Designing a minibinder against SecA

The target is preprotein translocase subunit SecA from Burkholderiaceae.

Target sequence, possibly a single domain: MNLRANLAPRRVIKRLLSHHEIATLLLLLHAPIDAMAATPDVASLQEYGYVEIVSPDASGPKVRLTEDGNAVLRGLGVK

Starting binder: SKKAKKLRKEIRSYKGIIKRIEKIHKATKKLIKKIKRDNDPDDKDALALIKLNEGIAAALDDLKEEHENMLAEKQEELAAQ

Modelled complex:
């Protein structure tokens, strides 16, 4: 893993992420989760464009990573 | 009942999330061990990456506990049906 690669372009890393926010992104990397199961971090992450809430079917809304969310994890070197 | 059916579905979702957090936590711990094994103990880039991943592992413990609390609440609601 290359530490220098985790300093992605300024646009991708808009602010310093807490460890709890990073853990939340890692959870979402594996699959979306029910929005009812989300912790408060999701609101911050959605505001900065790292996650989104979608309703892909009748099972209810899901939280998933956006392309920016994926890019942030690559830039941090934690995925 | 309709409420009990909804509660069982939510409980299954929380259990799945908890298991996923456990897998990520285990992978993070393995990554920390690998970084320590593969690098000089004085390598400051490796030390920074270790510290980052140790913080993430602690955050995964917190995230797991949060979902365990939500699970326990739903299990109590179901038992009251």
């Amino acid at each position: 893993m290359n530490l220098r690669a985790n300093l992605a372009p300024r646009r991708v890393i808009k602010r310093l992420l807490s460890h709890h926010e990073i853990a939340t992104l890692l959870l979402l990397l594996h699959a979306p989760i029910d929005a009812m199961a989300a912790t408060p971090d999701v609101a911050s992450l959605q505001e900065y464009g790292y996650v989104e809430i979608v309703s892909p079917d009748a099972s209810g809304p899901k939280v998933r990573l956006t392309e920016d969310g994926n890019a942030v994890l690559r830039g941090l070197g934690v995925k | 009942s309709k409420k009990a059916k909804k509660l069982r579905k939510e409980i299954r979702s929380y259990k799945g999330i908890i298991k996923r957090i456990e897998k990520i936590h285990k992978a993070t711990k393995k990554l920390i061990k690998k970084i320590k094994r593969d690098n000089d103990p004085d390598d400051k880039d490796a030390l920074a990456l270790i510290k980052l991943n140790e913080g993430i592992a602690a955050a995964l413990d917190d995230l797991k506990e949060e979902h365990e609390n939500m699970l326990a609440e739903k299990q109590e609601e179901l038992a009251a049906q």

All structures and outcomes here are computational predictions, and none comes from a laboratory measurement.

Q: The first step makes I56F and L63F in the binder's second helix. How does the variant compare with the starting design?

A: It is far inferior by the score. Originally, binder I56 rests against target I22 and V78, and binder L63 against target A23 and L27. With both phenylalanines, no reliable binding arrangement is predicted, perhaps because the rings overfill a closely fitted hydrophobic surface. The starting design remains the parent sequence, the best so far and the basis for the next changes.

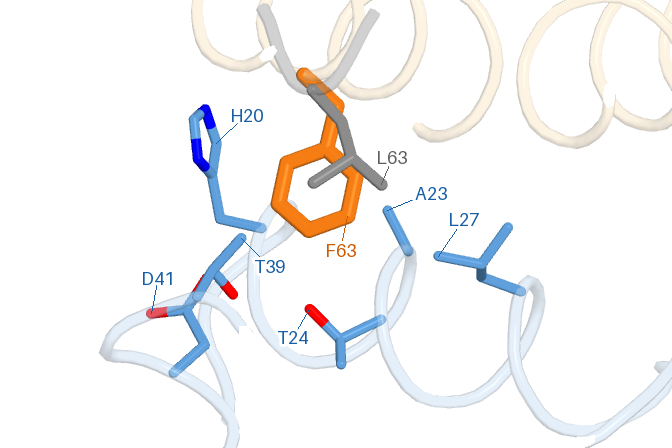
Binder change L63F, with the old side chain gray, the new one orange and target residues, including A23, T24 and L27, blue. Dashes in these pictures mark polar contacts in a single prediction; some don't hold up in repeat predictions, and the text doesn't count them.

Q: What happens with R20Y in the binder's first helix and E66N in its second?

A: The calculation strongly disfavors the pair. Binder R20 lies against target L27 and hydrogen-bonds to the backbone of target A31. Tyrosine meets target L27 and H30 but lacks that bond, while N66 gives up a faint contact with target H20. The binder also shifts, and its H67 loses a hydrogen bond to the backbone of target A37.

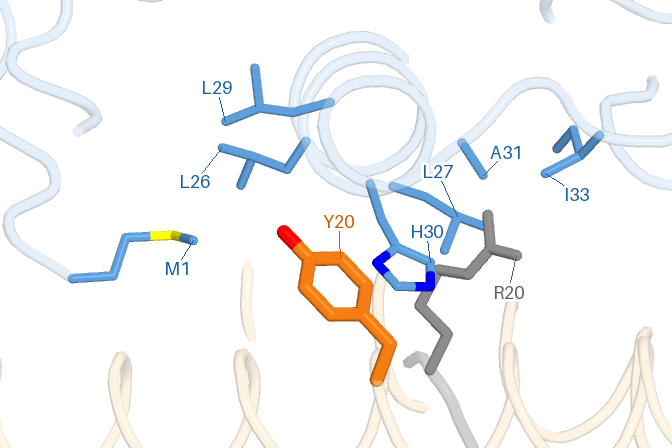
Binder change R20Y beside target L27, H30 and A31.

Q: How do R20L and L31H, both in the first helix, fare?

A: They are far inferior by the score. Leucine touches target L27 and H30, but its hydrocarbon side chain cannot reproduce arginine's bond to target A31, a plausible cost. Binder H31 only grazes target V78, and binder I24 loses contact with target L26.

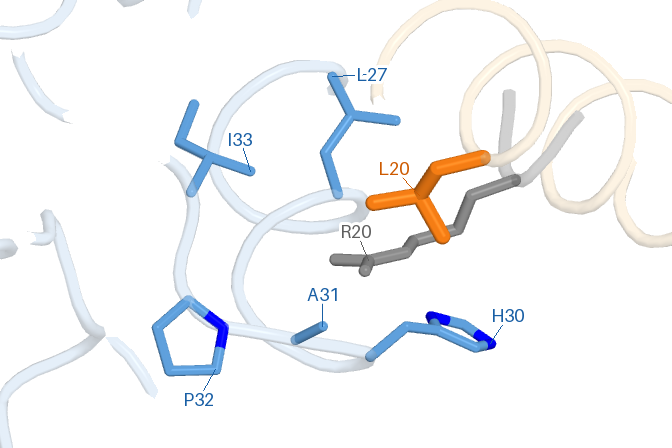
Binder change R20L with target L27, H30 and A31.

Q: Suppose I24E in the first helix is combined with G55F in the second. What follows?

A: The variant is heavily disfavored. Binder I24 covers target L26, whereas glutamate merely brushes target H30. The new phenylalanine reaches target H19 and I22, but neighboring binder I56 loses its hold on that I22. Both the charge beside a hydrophobic patch and crowding by the ring may contribute.

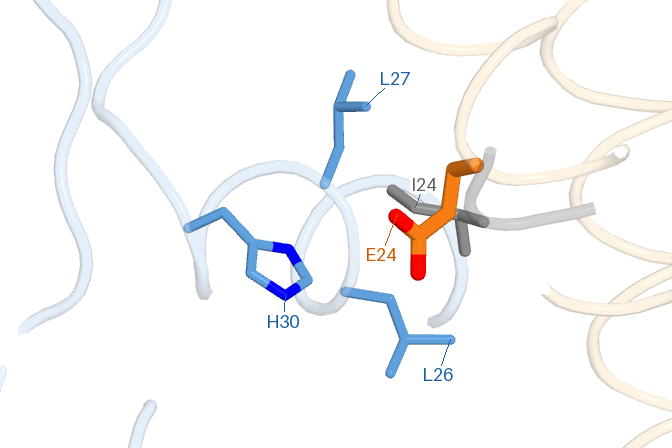
Binder change I24E near target L26, L27 and H30.

Q: What is the effect of L52S and H67F in the second helix?

A: By the score, the result is much inferior to the parent sequence. Phenylalanine spreads over target L27, A37 and T39 but cannot make histidine's bond to the A37 backbone. Serine also sheds the light contacts of binder L52 with target I22, L76 and V78. The ring's added contact apparently fails to offset these losses.

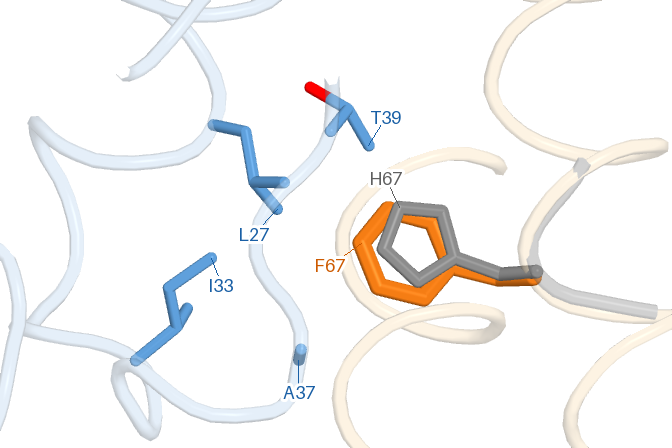
Binder change H67F among target L27, A37 and T39.

Q: And if the second helix takes L49I and H67L?

A: The calculation disfavors this pair by a wide margin. Neither residue at binder position 49 steadily touches the target. Leucine at 67 just skims target A37 and forms no hydrogen bond, making it the likelier source of the decline.

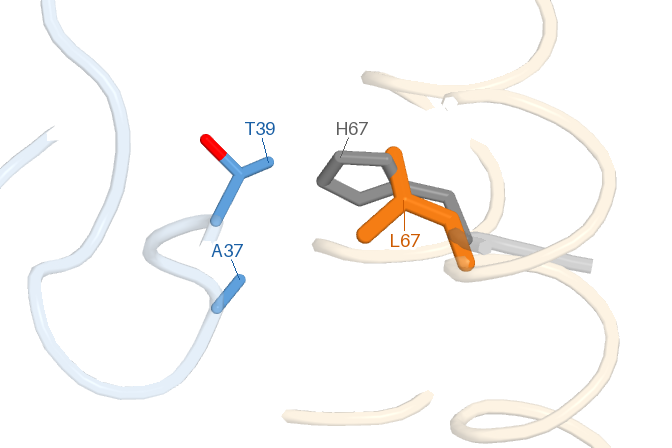
Binder change H67L next to target A37 and T39.

Q: Where do R20V in the first helix and L60W in the second leave the design?

A: They leave it far inferior by the score. Valine retains contact with target L27 but drops the bond to target A31. Binder L60 sits against target A23, and tryptophan extends to target L26 and L27 while binder I17 loses that L27. The large ring may be displacing existing packing.

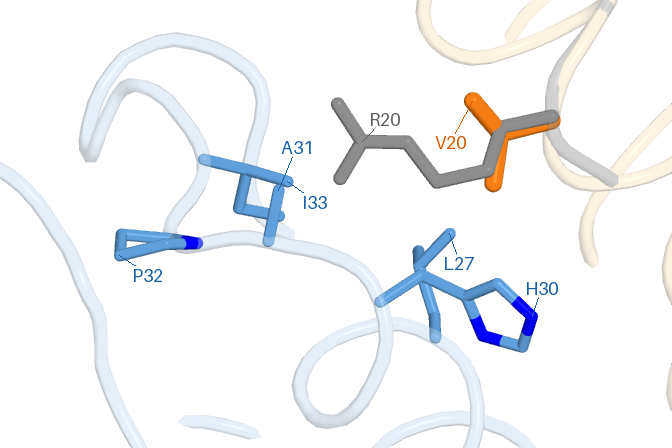
Binder change R20V alongside target L27, H30 and A31.

Q: What comes of L52Y and A59L in the second helix?

A: They are strongly disfavored. In the parent sequence, binder A59 nestles against target H19 and H20, and binder L52 lightly touches target H19, I22, L76 and V78. Enlarging both leaves no dependable model of the complex, possibly for lack of room.

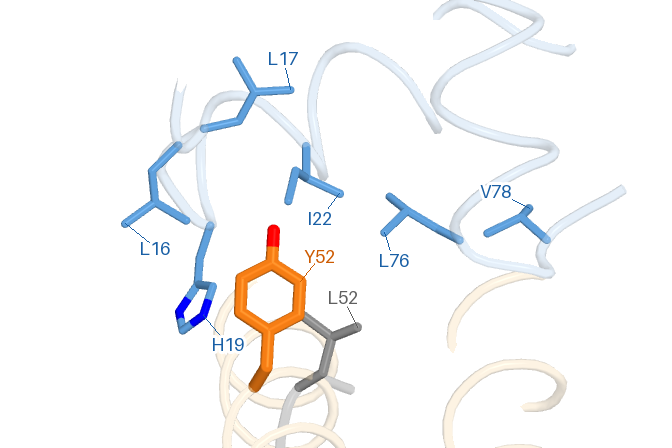
Binder change L52Y with target H19, I22, L76 and V78.

Q: How does the design respond to L31K in the first helix with L49I in the second?

A: It is superior by the score, and both changes enter the parent sequence. Binder L31 has no lasting target contact, but lysine's long side chain and terminal amine reach the backbone of target G77 to form a hydrogen bond. Binder position 49 still makes no steady contact. The new bond is a reasonable explanation, although L31K is not tested alone.

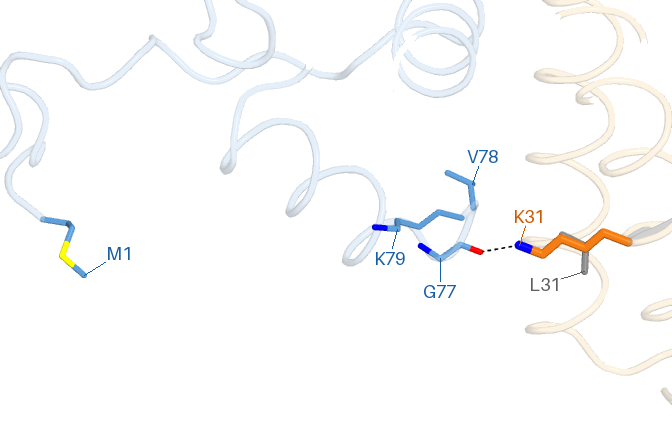
Binder change L31K near target G77, V78 and K79.

Q: What do G55S and H67W do in the second helix?

A: The calculation disfavors them. Serine makes fuller contact with target H19 than glycine does. Tryptophan covers target I33, A37 and T39 but does not keep the backbone bond to A37. Binder E10 also loses target M36, and binder S13 its bond to target D34, suggesting that added bulk disturbs this end of the interface.

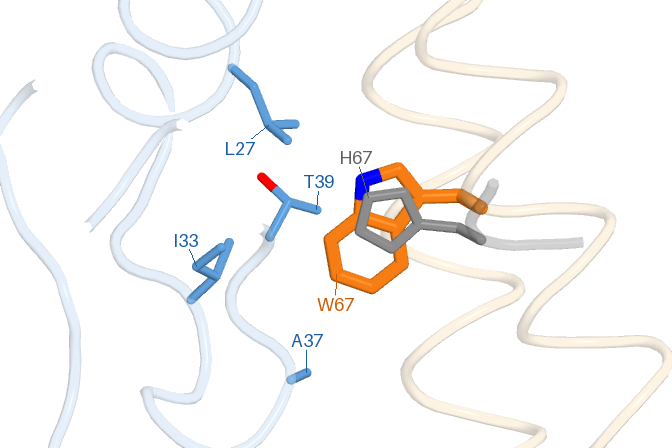
Binder change H67W among target I33, A37 and T39.

Q: How are R20M and I24L in the first helix judged?

A: The pair is inferior by the score. In the current parent sequence, binder R20 bonds to the backbones of target L27 and A31. Methionine lies along target L27 and H30 without those bonds, while binder L24 keeps target L26 and adds L27. New bonds from binder K9 and K31 to the backbones of target S59 and V78, respectively, seem insufficient to compensate.

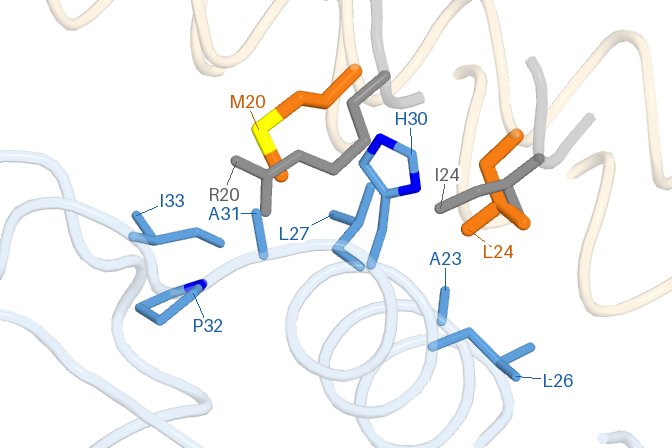
Binder changes R20M and I24L with target L26, L27, H30 and A31.

Q: What results from I56L and D62L in the second helix?

A: The score is about level, so the parent sequence stays. Binder L56 preserves contact with target I22 and V78 and adds H19. Binder L62 settles against target H20, which aspartate only grazes, and binder E66 joins it there. The extra contacts bring no evident gain, but position 56 appears to tolerate a similarly sized aliphatic residue.

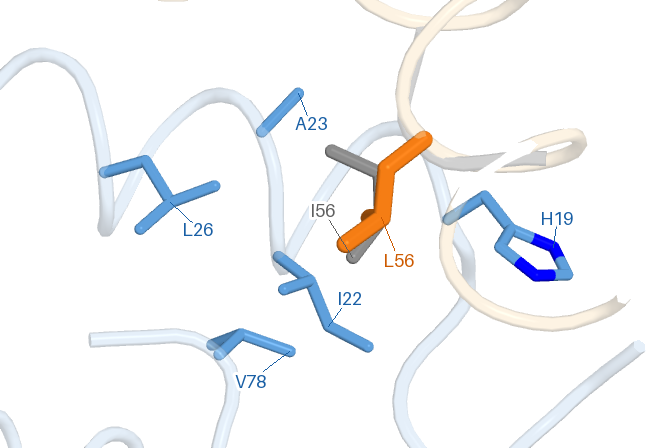
Binder change I56L beside target H19, I22 and V78.

Q: What about I17L in the first helix together with G55Y in the second?

A: This step is sharply disfavored by the calculation. Leucine touches target L27 and I33 just as isoleucine does. Tyrosine leans on target H19, which glycine scarcely reaches, and farther along the helix binder H67 loses its bond to target A37. That bond also disappears in the G55F variant, so a ring here may alter how the helix sits.

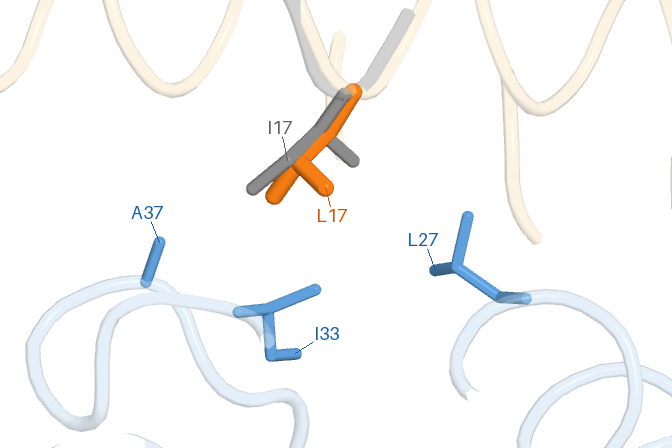
Binder change I17L with target L27, I33 and A37.

Q: How do I49Q and H67Y in the second helix compare with the parent sequence?

A: The calculation favors them, and both are carried forward. Glutamine gives the previously unengaged binder position 49 a hydrogen bond to the backbone of target L76. Tyrosine covers target L27, A37 and T39, as phenylalanine does, yet keeps the bond to the A37 backbone. Its hydroxyl plausibly lets one ring serve both roles, though the gain cannot be divided between the changes.

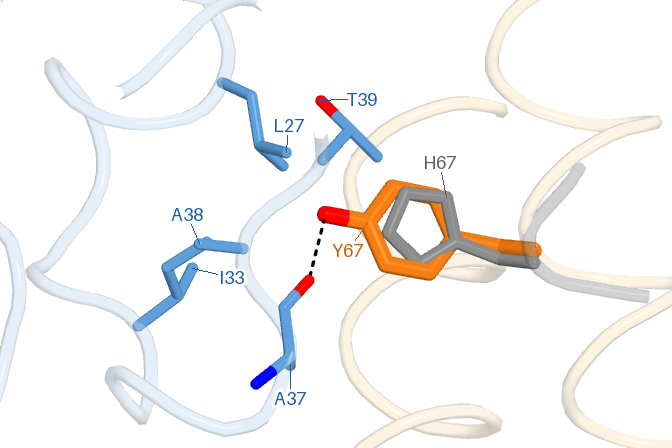
Binder change H67Y among target L27, A37 and T39.

Q: What is the outcome of N53L and E65K in the second helix?

A: They are neither clearly favored nor disfavored, and are not kept. Leucine firms up asparagine's marginal contact with target V78, while binder position 65 has no steady partner either way. Binder K31 and Q49 gain bonds to the backbones of target K79 and G77, respectively. The contacts do not explain the lack of improvement.

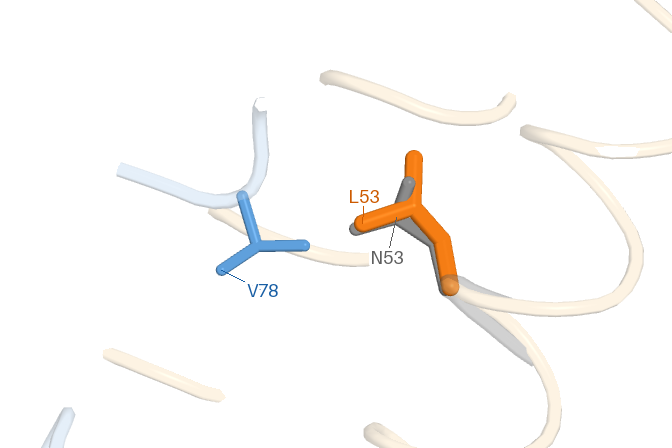
Binder change N53L next to target V78.

Q: Suppose the first helix takes K31A and the second A59R. What then?

A: The variant is far inferior by the score, and its placement on the target is uncertain. Alanine cannot make lysine's bond to target G77, and arginine puts a long, charged side chain where binder A59 meets target H19. As with A59L, crowding is possible but unproven.

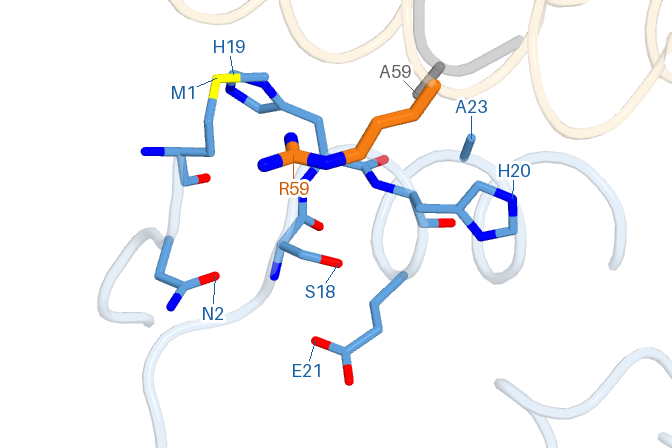
Binder change A59R, laid onto the earlier design's pose, near target H19, H20 and E21.

Q: How does E10D in the first helix fare with L60H in the second?

A: The calculation strongly disfavors the combination and finds no convincing complex. Aspartate shortens the binder side chain that touches target M36. Histidine brings a polar ring to the spot where binder L60 meets target A23, probably a poor match for that nonpolar surface.

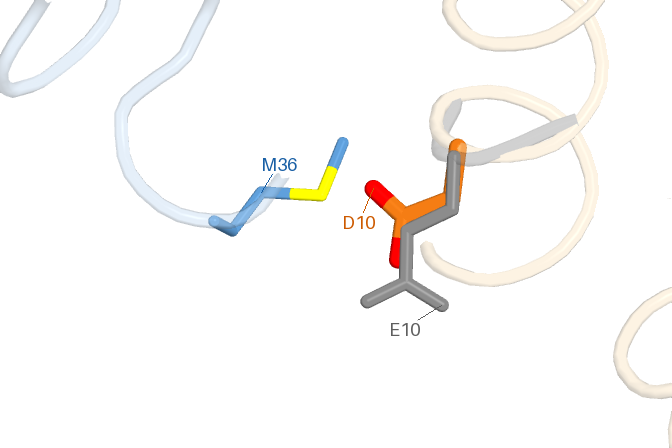
Binder change E10D, overlaid on the earlier design's pose, with target M36.

Q: What if L60H is paired with Y14L in the first helix?

A: This too is much inferior by the score, with no trustworthy pose. Leucine removes the binder ring that rests on target A37, and histidine again replaces the leucine facing target A23. The shared L60H is the natural suspect, although neither step isolates it.

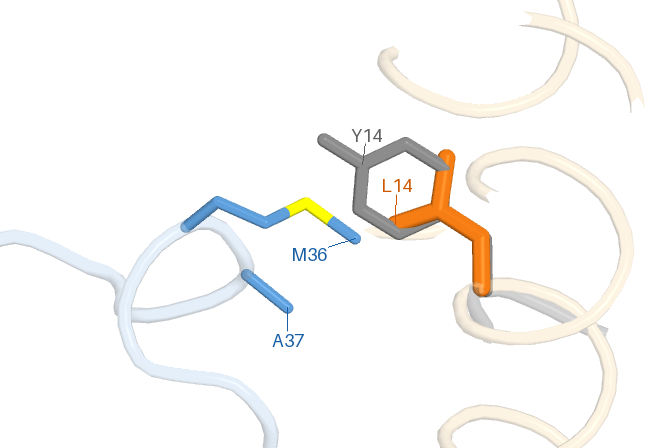
Binder change Y14L, placed on the earlier design's pose, beside target M36 and A37.

Q: What follows from E10I in the first helix and G55T in the second?

A: The pair is disfavored. Isoleucine maintains contact with target M36, which binder K9 now touches too, and threonine presses closer to target H19 than glycine. Binder Y67, however, loses its packing against target L27 and A37, again suggesting that a side chain at 55 may unsettle the helix.

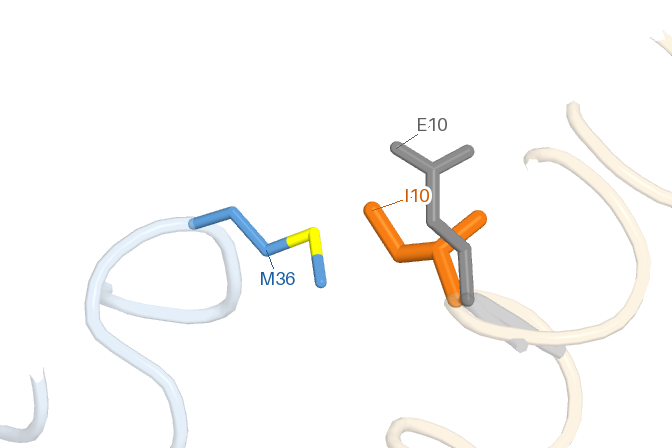
Binder change E10I next to target M36.

The best design overall carries L31K, L49Q (by way of L49I) and H67Y, and is far superior to the start by the score, with a confidently predicted interface.

Final binder: SKKAKKLRKEIRSYKGIIKRIEKIHKATKKKIKKIKRDNDPDDKDALAQIKLNEGIAAALDDLKEEYENMLAEKQEELAAQ

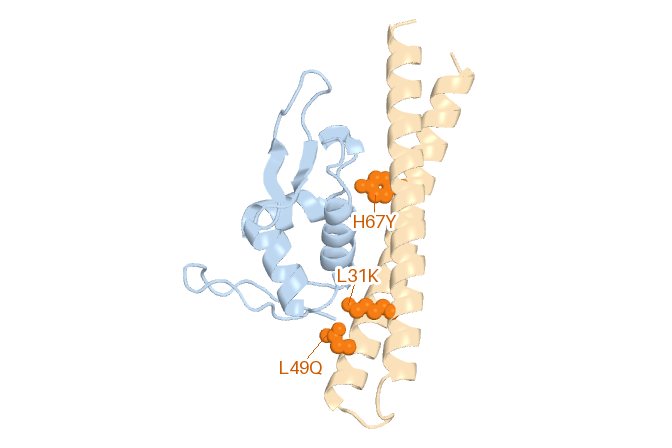
The final complex, with the target pale blue, the binder pale orange and side chains that differ from the start as orange spheres.

For this target, the predictions favor an aliphatic center of moderate size: binder I17 against target L27 and I33, binder I24 against target L26, binder L60 and L63 against target A23, and isoleucine or leucine at binder position 56 against target I22 and V78. At the edge, binder E10, S13 and Y14 meet target M36, D34 and A37, respectively.

Around that center, they favor side chains that hydrogen-bond to the target's backbone: arginine at binder position 20 for target L27 and A31, lysine at 31 for target G77, glutamine at 49 for target L76, and tyrosine at 67 for target A37.

Because the changes come in pairs, the cautions are inferences. The predictions favor keeping binder G55 and A59 small, and avoiding large rings at 56, 60 and 63, charged or polar residues at 24 and 60, and any exchange of the hydrogen bonds at 20 or 67 for nonpolar contact alone.